# Reading the interface between a minibinder and a bacterial toxin

The target is a bacterial toxin, or possibly one domain of it.

Target sequence: MAGYRLTIRAEADVEAIYEYSILNFGLERASTYFDSLFDRFALLARYPGLGHDYGDITPGLRRFEQARHSIYYSRLDDGDVQILRILGQWQDPLRHL

The site is mostly helical, with a small contribution from a strand, and mixes aromatic and aliphatic side chains with acidic ones. An 83-residue minibinder faces it with its second and third helices.

Starting binder: GVKKKIKKQRKEKKELKKRAKKIKDPVQRSFFKYRISAFKRLINLLSDQVDSDEKTEEELEALADIIQEVADYLFALIPKGAQ

In silico complex, binder last:
Amino acid sequence: MAGYRLTIRAEADVEAIYEYSILNFGLERASTYFDSLFDRFALLARYPGLGHDYGDITPGLRRFEQARHSIYYSRLDDGDVQILRILGQWQDPLRHL
Amino acid sequence: GVKKKIKKQRKEKKELKKRAKKIKDPVQRSFFKYRISAFKRLINLLSDQVDSDEKTEEELEALADIIQEVADYLFALIPKGAQ
């Protein structure tokens, strides 16, 4: 059964997103958004084709837009999805990947 | 004061981490791992702001109150003997 894994950089991304969201939008909104990110990771694990193909940047790279962020991920050989980064929509992926 | 609140919040973070390690469901355990890590980042931010002298006592207390709200929320989500 396919699941997902976060890279160390992606773990730092979700932690920073939660921290920022608490400070700027309050705990309730931050927690709702944080939960939605993890729901999306699970959805991408089940349907890896939902994201856009960004293979021109890096072979196998895919991107899925989630509100203010883009989730960058790839399929692993074991069938899992690896969450590589979660970047703000105005961040240049070439500078952050 | 704010330094006393920081001490309390660091103790609360350690307790939350302890409770989260007892969660058997690995998905649930990961959810709390990241939330507790963000809580740690907030405590460190407050500690850094105290050391920088850039904020007023009122601003530091307001940040400490936000951080305490996060702590209270996490304790409500991770009861003793979780799962």

All structures and effects described here come from computation, and none was measured in an experiment. Each design is built from and compared with the reference, the best binder so far, which at first is the starting sequence. Mutations always refer to the binder.

## 1. Y73T

Binder Y73, on helix 3, rests against target L27 and S31 and hydrogen-bonds to the serine. What happens with threonine in its place?

Prediction: The mutation is predicted to weaken binding, and no reliable pose emerges. Threonine keeps a hydroxyl but probably lacks the reach of the tyrosine ring.

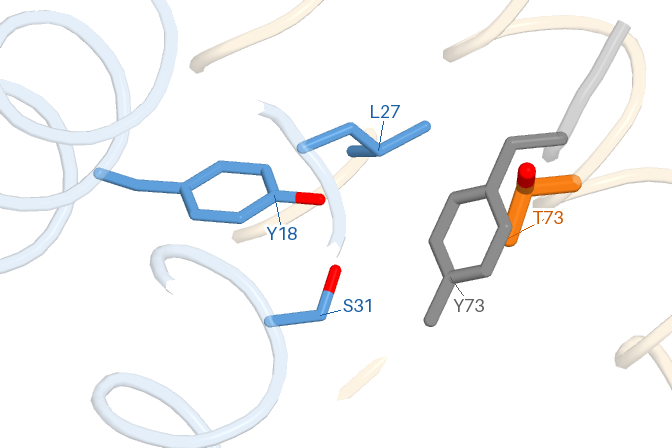
Y73T is shown near target Y18, L27 and S31, with the old side chain gray, the new one orange and target residues blue. Here and below, any dashes link polar atoms that lie close in one sampled model; a bond that most other predictions lack is treated as absent in the text.

## 2. Y73S

How does serine fare at the same position, where binder Y73 meets target L27 and S31?

Prediction: Predicted affinity is lower, and the binder's placement is uncertain. The two small replacements together suggest that a hydroxyl cannot stand in for the ring's packing surface. The reference keeps Y73.

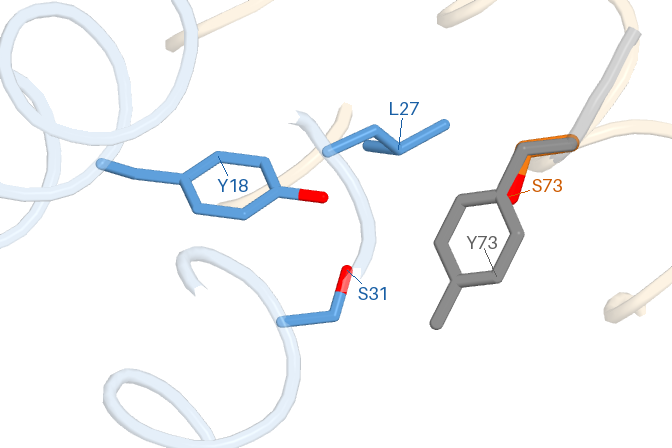
Y73S is shown with target Y18, L27 and S31.

## 3. Y34L+L63W+E69I

Binder Y34, on helix 2, nestles among target L6, E11, V14, E15, F34 and F38 and hydrogen-bonds to E11. On helix 3, L63 grazes target L23 and E69 lies against target L27. What follows from putting hydrophobic replacements at all three?

Prediction: The combination is predicted to impair binding severely, leaving no dependable pose. Losing the well-surrounded tyrosine is a plausible cause, but the three effects cannot be separated.

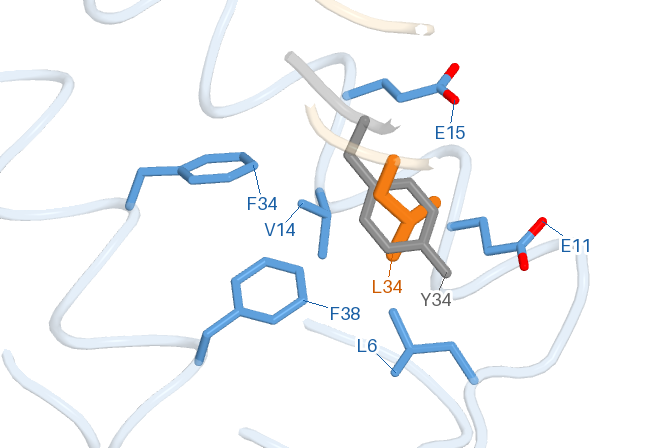
Y34L is shown among target L6, E11, V14, E15, F34 and F38.

## 4. S37G

Binder S37, on helix 2, touches target E15 and forms a hydrogen bond with it. What is the effect of removing its side chain?

Prediction: S37G is predicted to strengthen binding greatly, and this design becomes the reference. Glycine only brushes target E15, so the contacts alone do not explain the gain. Glycine usually costs helix stability, but here the extra room may let the helix settle better against the target.

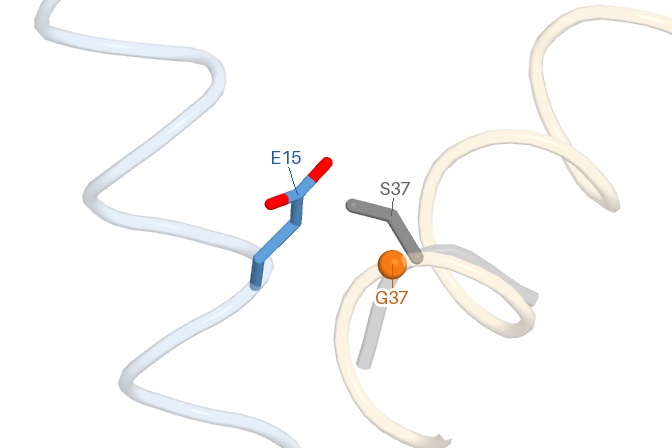
S37G is shown beside target E15.

## 5. Y34R+G37Y+A38K

Binder Y34 contacts the hydrophobic patch of target L6, V14, F34 and F38. Binder G37 skims target E15, and A38 sits against target E15 and Y18. How do two positive charges and a ring fare at these positions?

Prediction: Predicted affinity is far lower, and the complex cannot be modelled with confidence. Although target acids are nearby, lost aromatic packing, crowding at the two small positions, or both may outweigh any attraction.

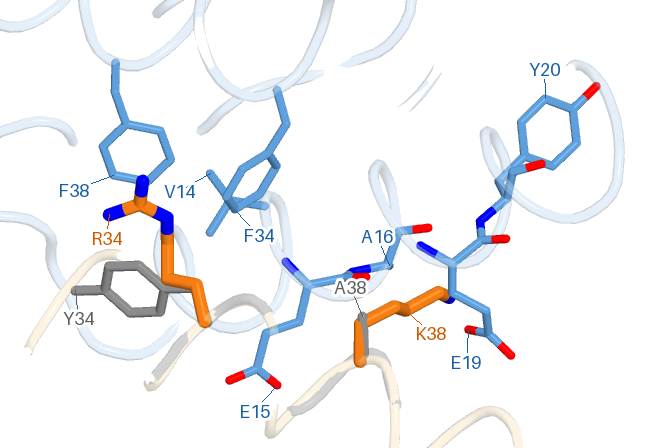
Y34R and A38K are laid onto the reference pose near target V14, E15, E19, F34 and F38.

## 6. Y34R+R35Q+A76R

Next to binder Y34 in its hydrophobic patch, R35 lies along target Y18 and F34 and makes a salt bridge with target D35. Binder A76, on helix 3, has no persistent contact. What happens when all three change?

Prediction: These mutations are predicted to weaken binding sharply, with no trustworthy pose. The changes at 34 and 35 are the likelier causes, since both replace residues that combine packing with a polar bond, but neither is isolated here.

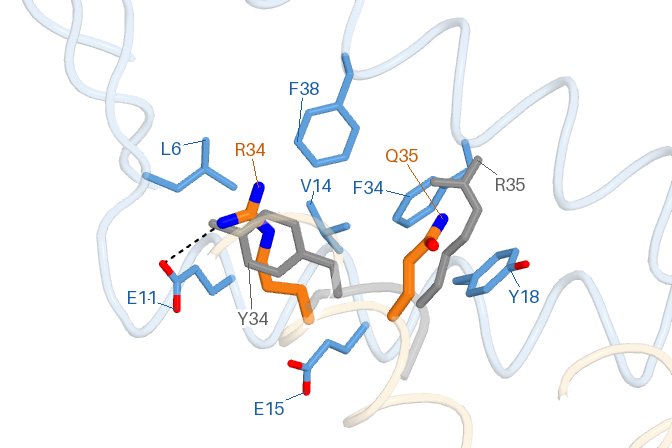
Y34R and R35Q are shown with target E11, V14, Y18, F34 and F38.

## 7. A38M

The methyl group of binder A38, on helix 2, meets target E15 and Y18. What does a longer hydrophobic side chain do here?

Prediction: Methionine is predicted to impair binding greatly, and the binder has no well-defined placement. The helix probably lies too close to the target to leave room for it. A38 stays.

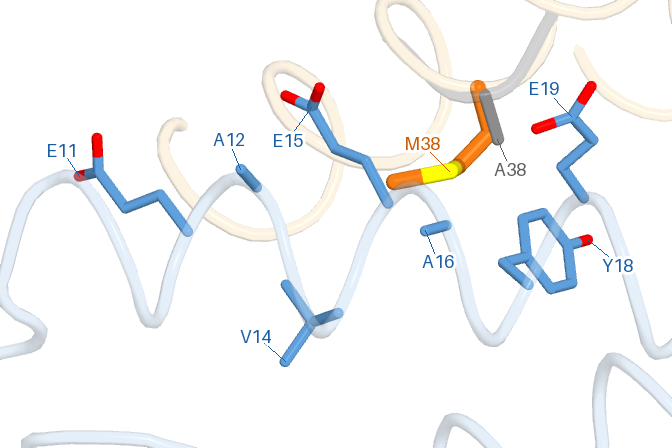
A38M is laid onto the reference pose near target V14, E15, Y18 and E19.

## 8. F31K+F32V+D53G

In the reference, binder F31 on helix 2 makes only glancing contact with target F34 and D35. Its neighbour F32 and loop residue D53 have no lasting target contacts. How does replacing the three affect binding?

Prediction: The set is predicted to improve binding, and all three mutations enter the reference. Binder K31 packs against target F34 and F38 and forms a salt bridge with target D35, while V32 and G53 still make no consistent contact. Lysine seems to suit this spot, offering a hydrocarbon stem to the rings and a charged tip to the acid, though its share of the gain is not isolated.

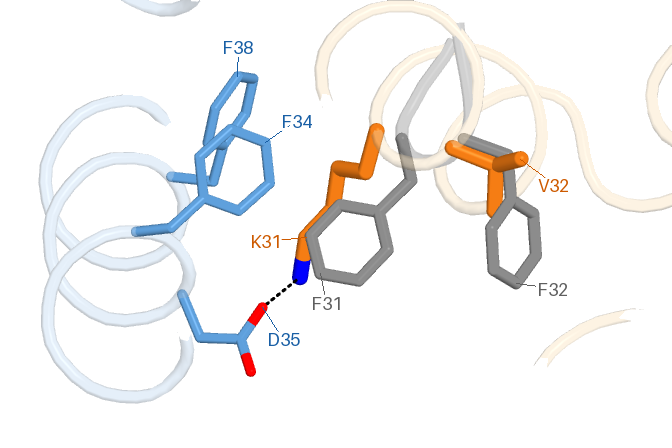
F31K and F32V are shown with target F34, D35 and F38.

## 9. L42R

Binder L42, on helix 2, fits against target E19, I22 and L23. With that glutamate close by, how does arginine compare?

Prediction: Predicted affinity is much lower, and no reliable pose is found. A long, charged side chain is probably a poor match for target I22 and L23, whatever the acid offers.

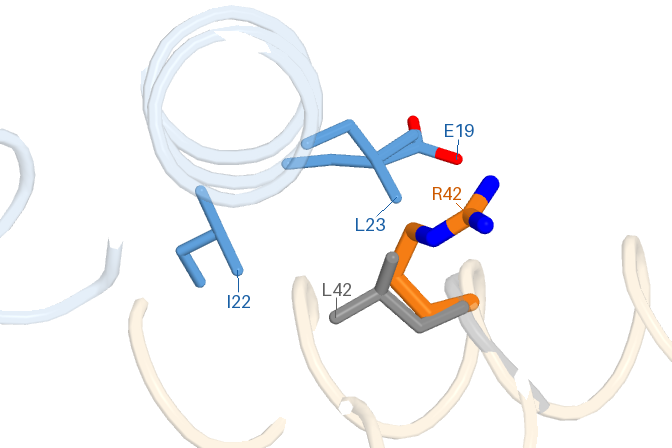
L42R is laid onto the reference pose beside target E19, I22 and L23.

## 10. L42W

What if binder L42 gives way to tryptophan, presenting a large, uncharged ring system to target E19, I22 and L23?

Prediction: L42W is predicted to weaken binding greatly, leaving the binder's position unresolved. Hydrophobicity alone appears insufficient, and leucine's size and shape probably matter too.

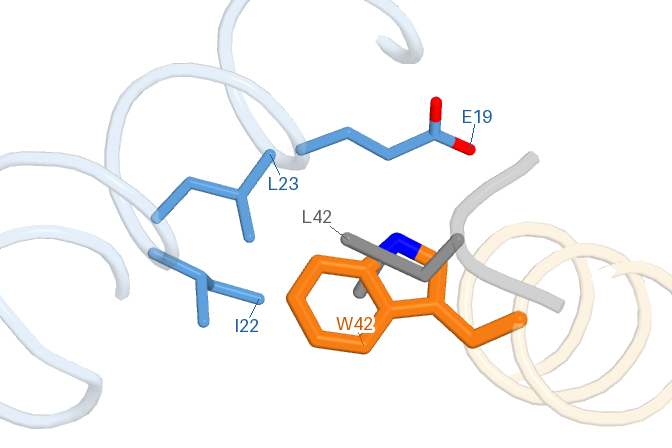
L42W is shown with target E19, I22 and L23.

## 11. R35W

Binder R35 pairs with target D35 and leans on the rings of target Y18 and F34. How does an aromatic side chain do among these neighbours?

Prediction: The swap is predicted to impair binding severely. W35 keeps target Y18 and reaches target L27 and S31, but gives up target F34 and the salt bridge. Binder Y34 also loses contact with target E15, and A38 with target E15 and E19, which suggests that the bulky ring shifts the helix.

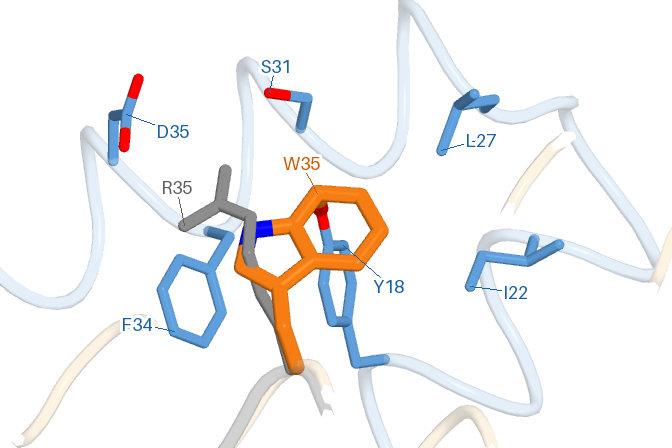
R35W is shown with target Y18, L27, S31, F34 and D35.

## 12. K31V+R35T+A38M

Binder K31 and R35 both pack against target aromatics and pair with target D35, while A38 now touches target E15, Y18 and E19. What comes of shortening the first two and lengthening the third?

Prediction: Predicted affinity is far lower, with no credible pose. A38M was already very costly alone in design 7. Removing both salt bridges to target D35 may add to that, but this design cannot show it.

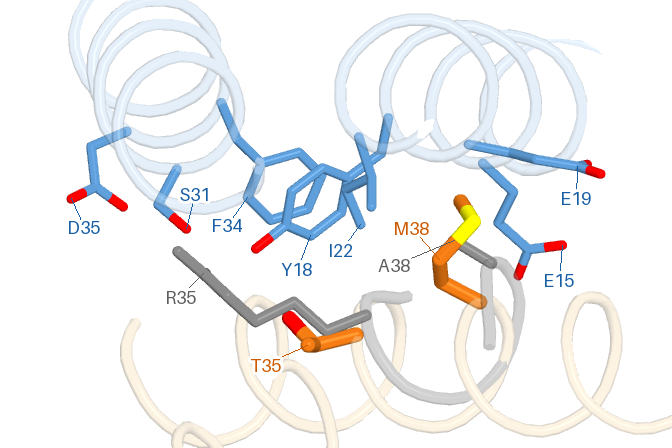
A38M and R35T are shown with target E15, Y18, E19, F34 and D35.

## 13. V27M

Binder V27, early in helix 2, just reaches Y4 on the target's strand. What difference does methionine make?

Prediction: Predicted affinity is about the same, so the reference keeps valine. M27 also only grazes target Y4, so extra length seems to add no useful packing at this edge.

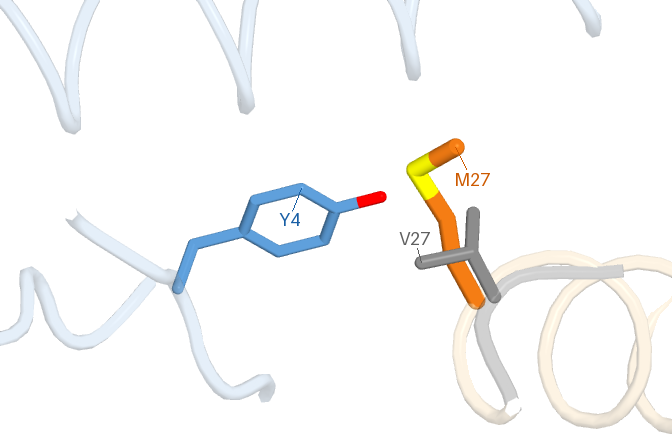
V27M is shown near target Y4.

## 14. E69Q

Binder E69, on helix 3, rests on target L27. What happens when its charge is removed and its size kept?

Prediction: Binding is predicted to be essentially unchanged, and E69 stays. Glutamine touches target L27 more faintly, suggesting that neither the charge nor the closeness of this contact matters much.

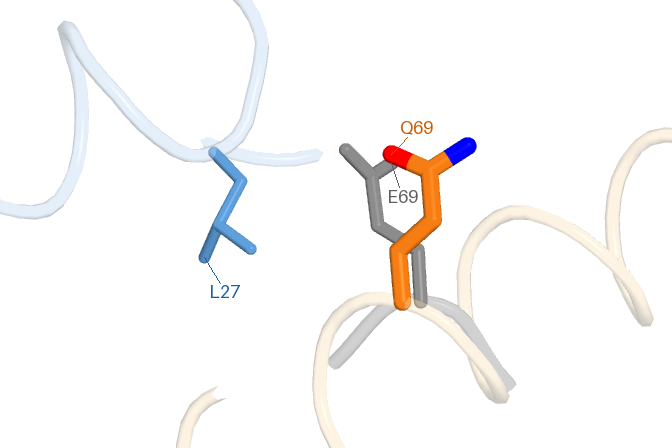
E69Q is shown beside target L27.

## 15. Y73F

In the current reference, binder Y73 lies against target L27 without its earlier hydrogen bond to target S31. What does deleting its hydroxyl do?

Prediction: Y73F is predicted to leave binding about level, and is not carried forward. Phenylalanine preserves the contact with target L27. Taken with the threonine and serine designs, this points to the ring as the useful part of the tyrosine.

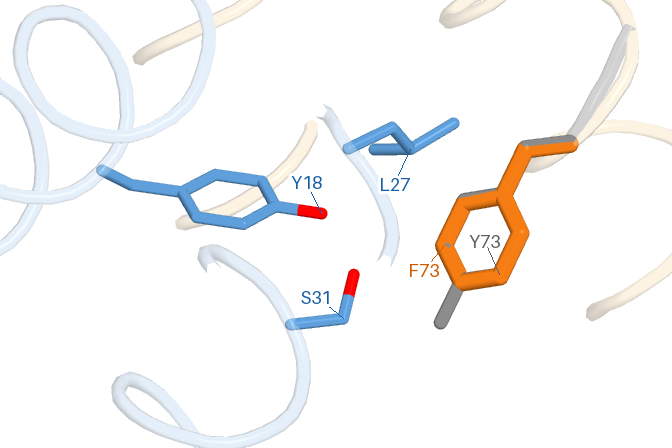
Y73F is shown with target Y18, L27 and S31.

## 16. L63F

Binder L63, on helix 3, makes only light contact with target L23. How does the larger phenylalanine compare?

Prediction: Predicted affinity hardly moves, and the reference retains leucine. F63 does pack more fully against target L23, a reminder that added contact need not improve a design.

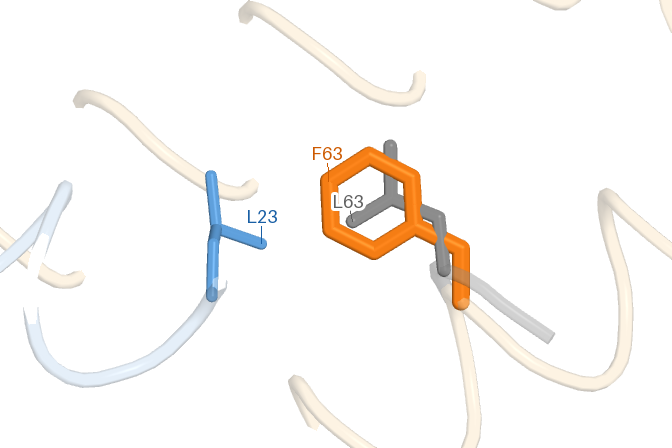
L63F is shown beside target L23.

## 17. L42Y

Binder L42 meets both polar and nonpolar neighbours in target E19, I22 and L23. What is the effect of tyrosine, with its ring and hydroxyl?

Prediction: Tyrosine is predicted to weaken binding sharply, and the pose is uncertain. Like arginine and tryptophan, it is larger than leucine, so limited space is the simplest inference covering all three.

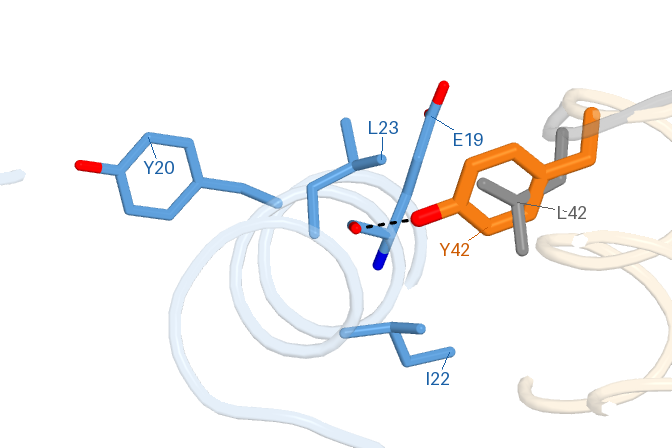
L42Y is shown with target E19, Y20, I22 and L23.

## 18. R35E

Binder R35 lies across target Y18 and F34 and offers its positive tip to target D35. What follows from reversing the charge?

Prediction: R35E is predicted to impair binding. Glutamate still contacts both rings and gains a hydrogen bond to target Y18, but the salt bridge is gone, and target D35 may repel it. The retained packing could explain why it costs less than tryptophan.

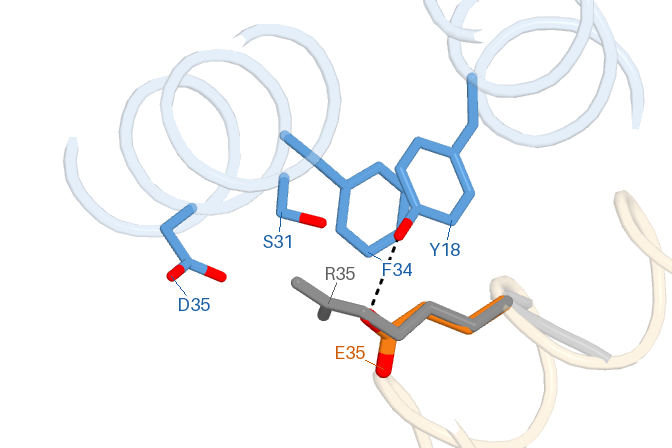
R35E is shown with target Y18, S31, F34 and D35.

## 19. A38P

Binder A38 is tucked against target E15, Y18 and E19. How does proline, another compact residue, fare there?

Prediction: Predicted affinity is far lower. P38 keeps the same neighbours and binder Y73 gains contact with target S31, but binder K31 loses target F34, F38 and its salt bridge to D35. Proline cannot donate a backbone hydrogen bond and probably distorts helix 2, with effects two turns away.

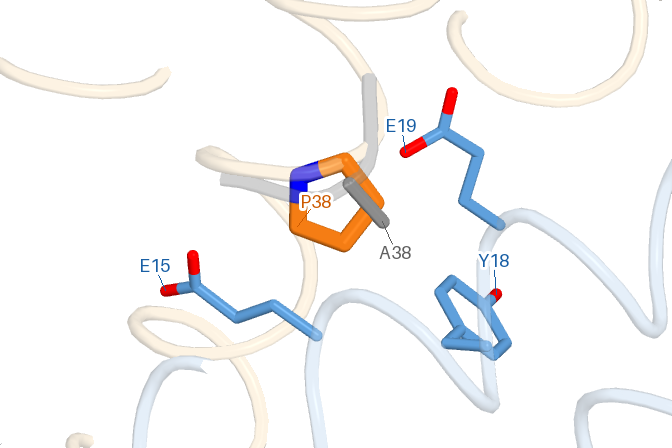
A38P is shown with target E15, Y18 and E19.

## What this target wants from a binder

The best binder is design 8, which carries F31K+F32V+S37G+D53G relative to the start. Its predicted affinity is far higher than the starting binder's, and its interface is modelled with confidence.

Final binder: GVKKKIKKQRKEKKELKKRAKKIKDPVQRSKVKYRIGAFKRLINLLSDQVDSGEKTEEELEALADIIQEVADYLFALIPKGAQ

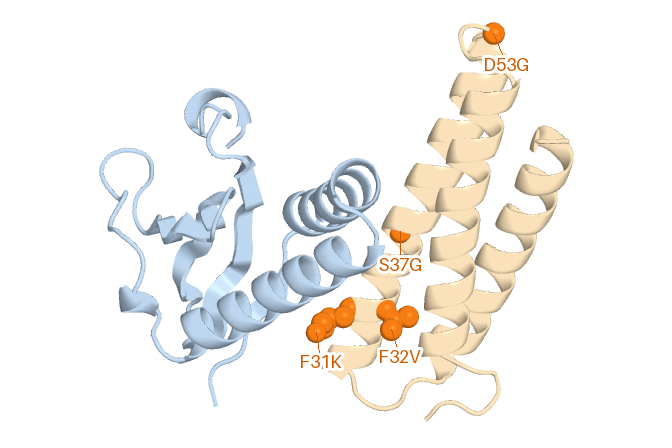
The final complex is shown with the target pale blue, the binder pale orange and side chains that differ from the start as orange spheres.

The predictions favor an interface carried by an undistorted helix 2, with small residues facing target E15: glycine at binder position 37 and alanine at 38. At 42 they favor leucine against target I22 and L23. Tyrosine at 34 spans the target's hydrophobic patch and hydrogen-bonds to target E11, although evidence for its importance comes only from combined mutations.

Long, positive side chains appear to suit the area where target D35 adjoins aromatic rings. Arginine is favored at binder position 35 and, less certainly, lysine at 31. Binder K33 and R41 form further modelled salt bridges with target E11 and E19 respectively, but are never varied.

On helix 3, the predictions favor an aromatic ring at 73 against target L27, with tyrosine and phenylalanine about equal. Binder positions 27, 63 and 69 tolerate the single mutations tried, without benefit. The changes to avoid are methionine or proline at 38, larger residues at 42, tryptophan or a negative charge at 35, and small polar residues at 73.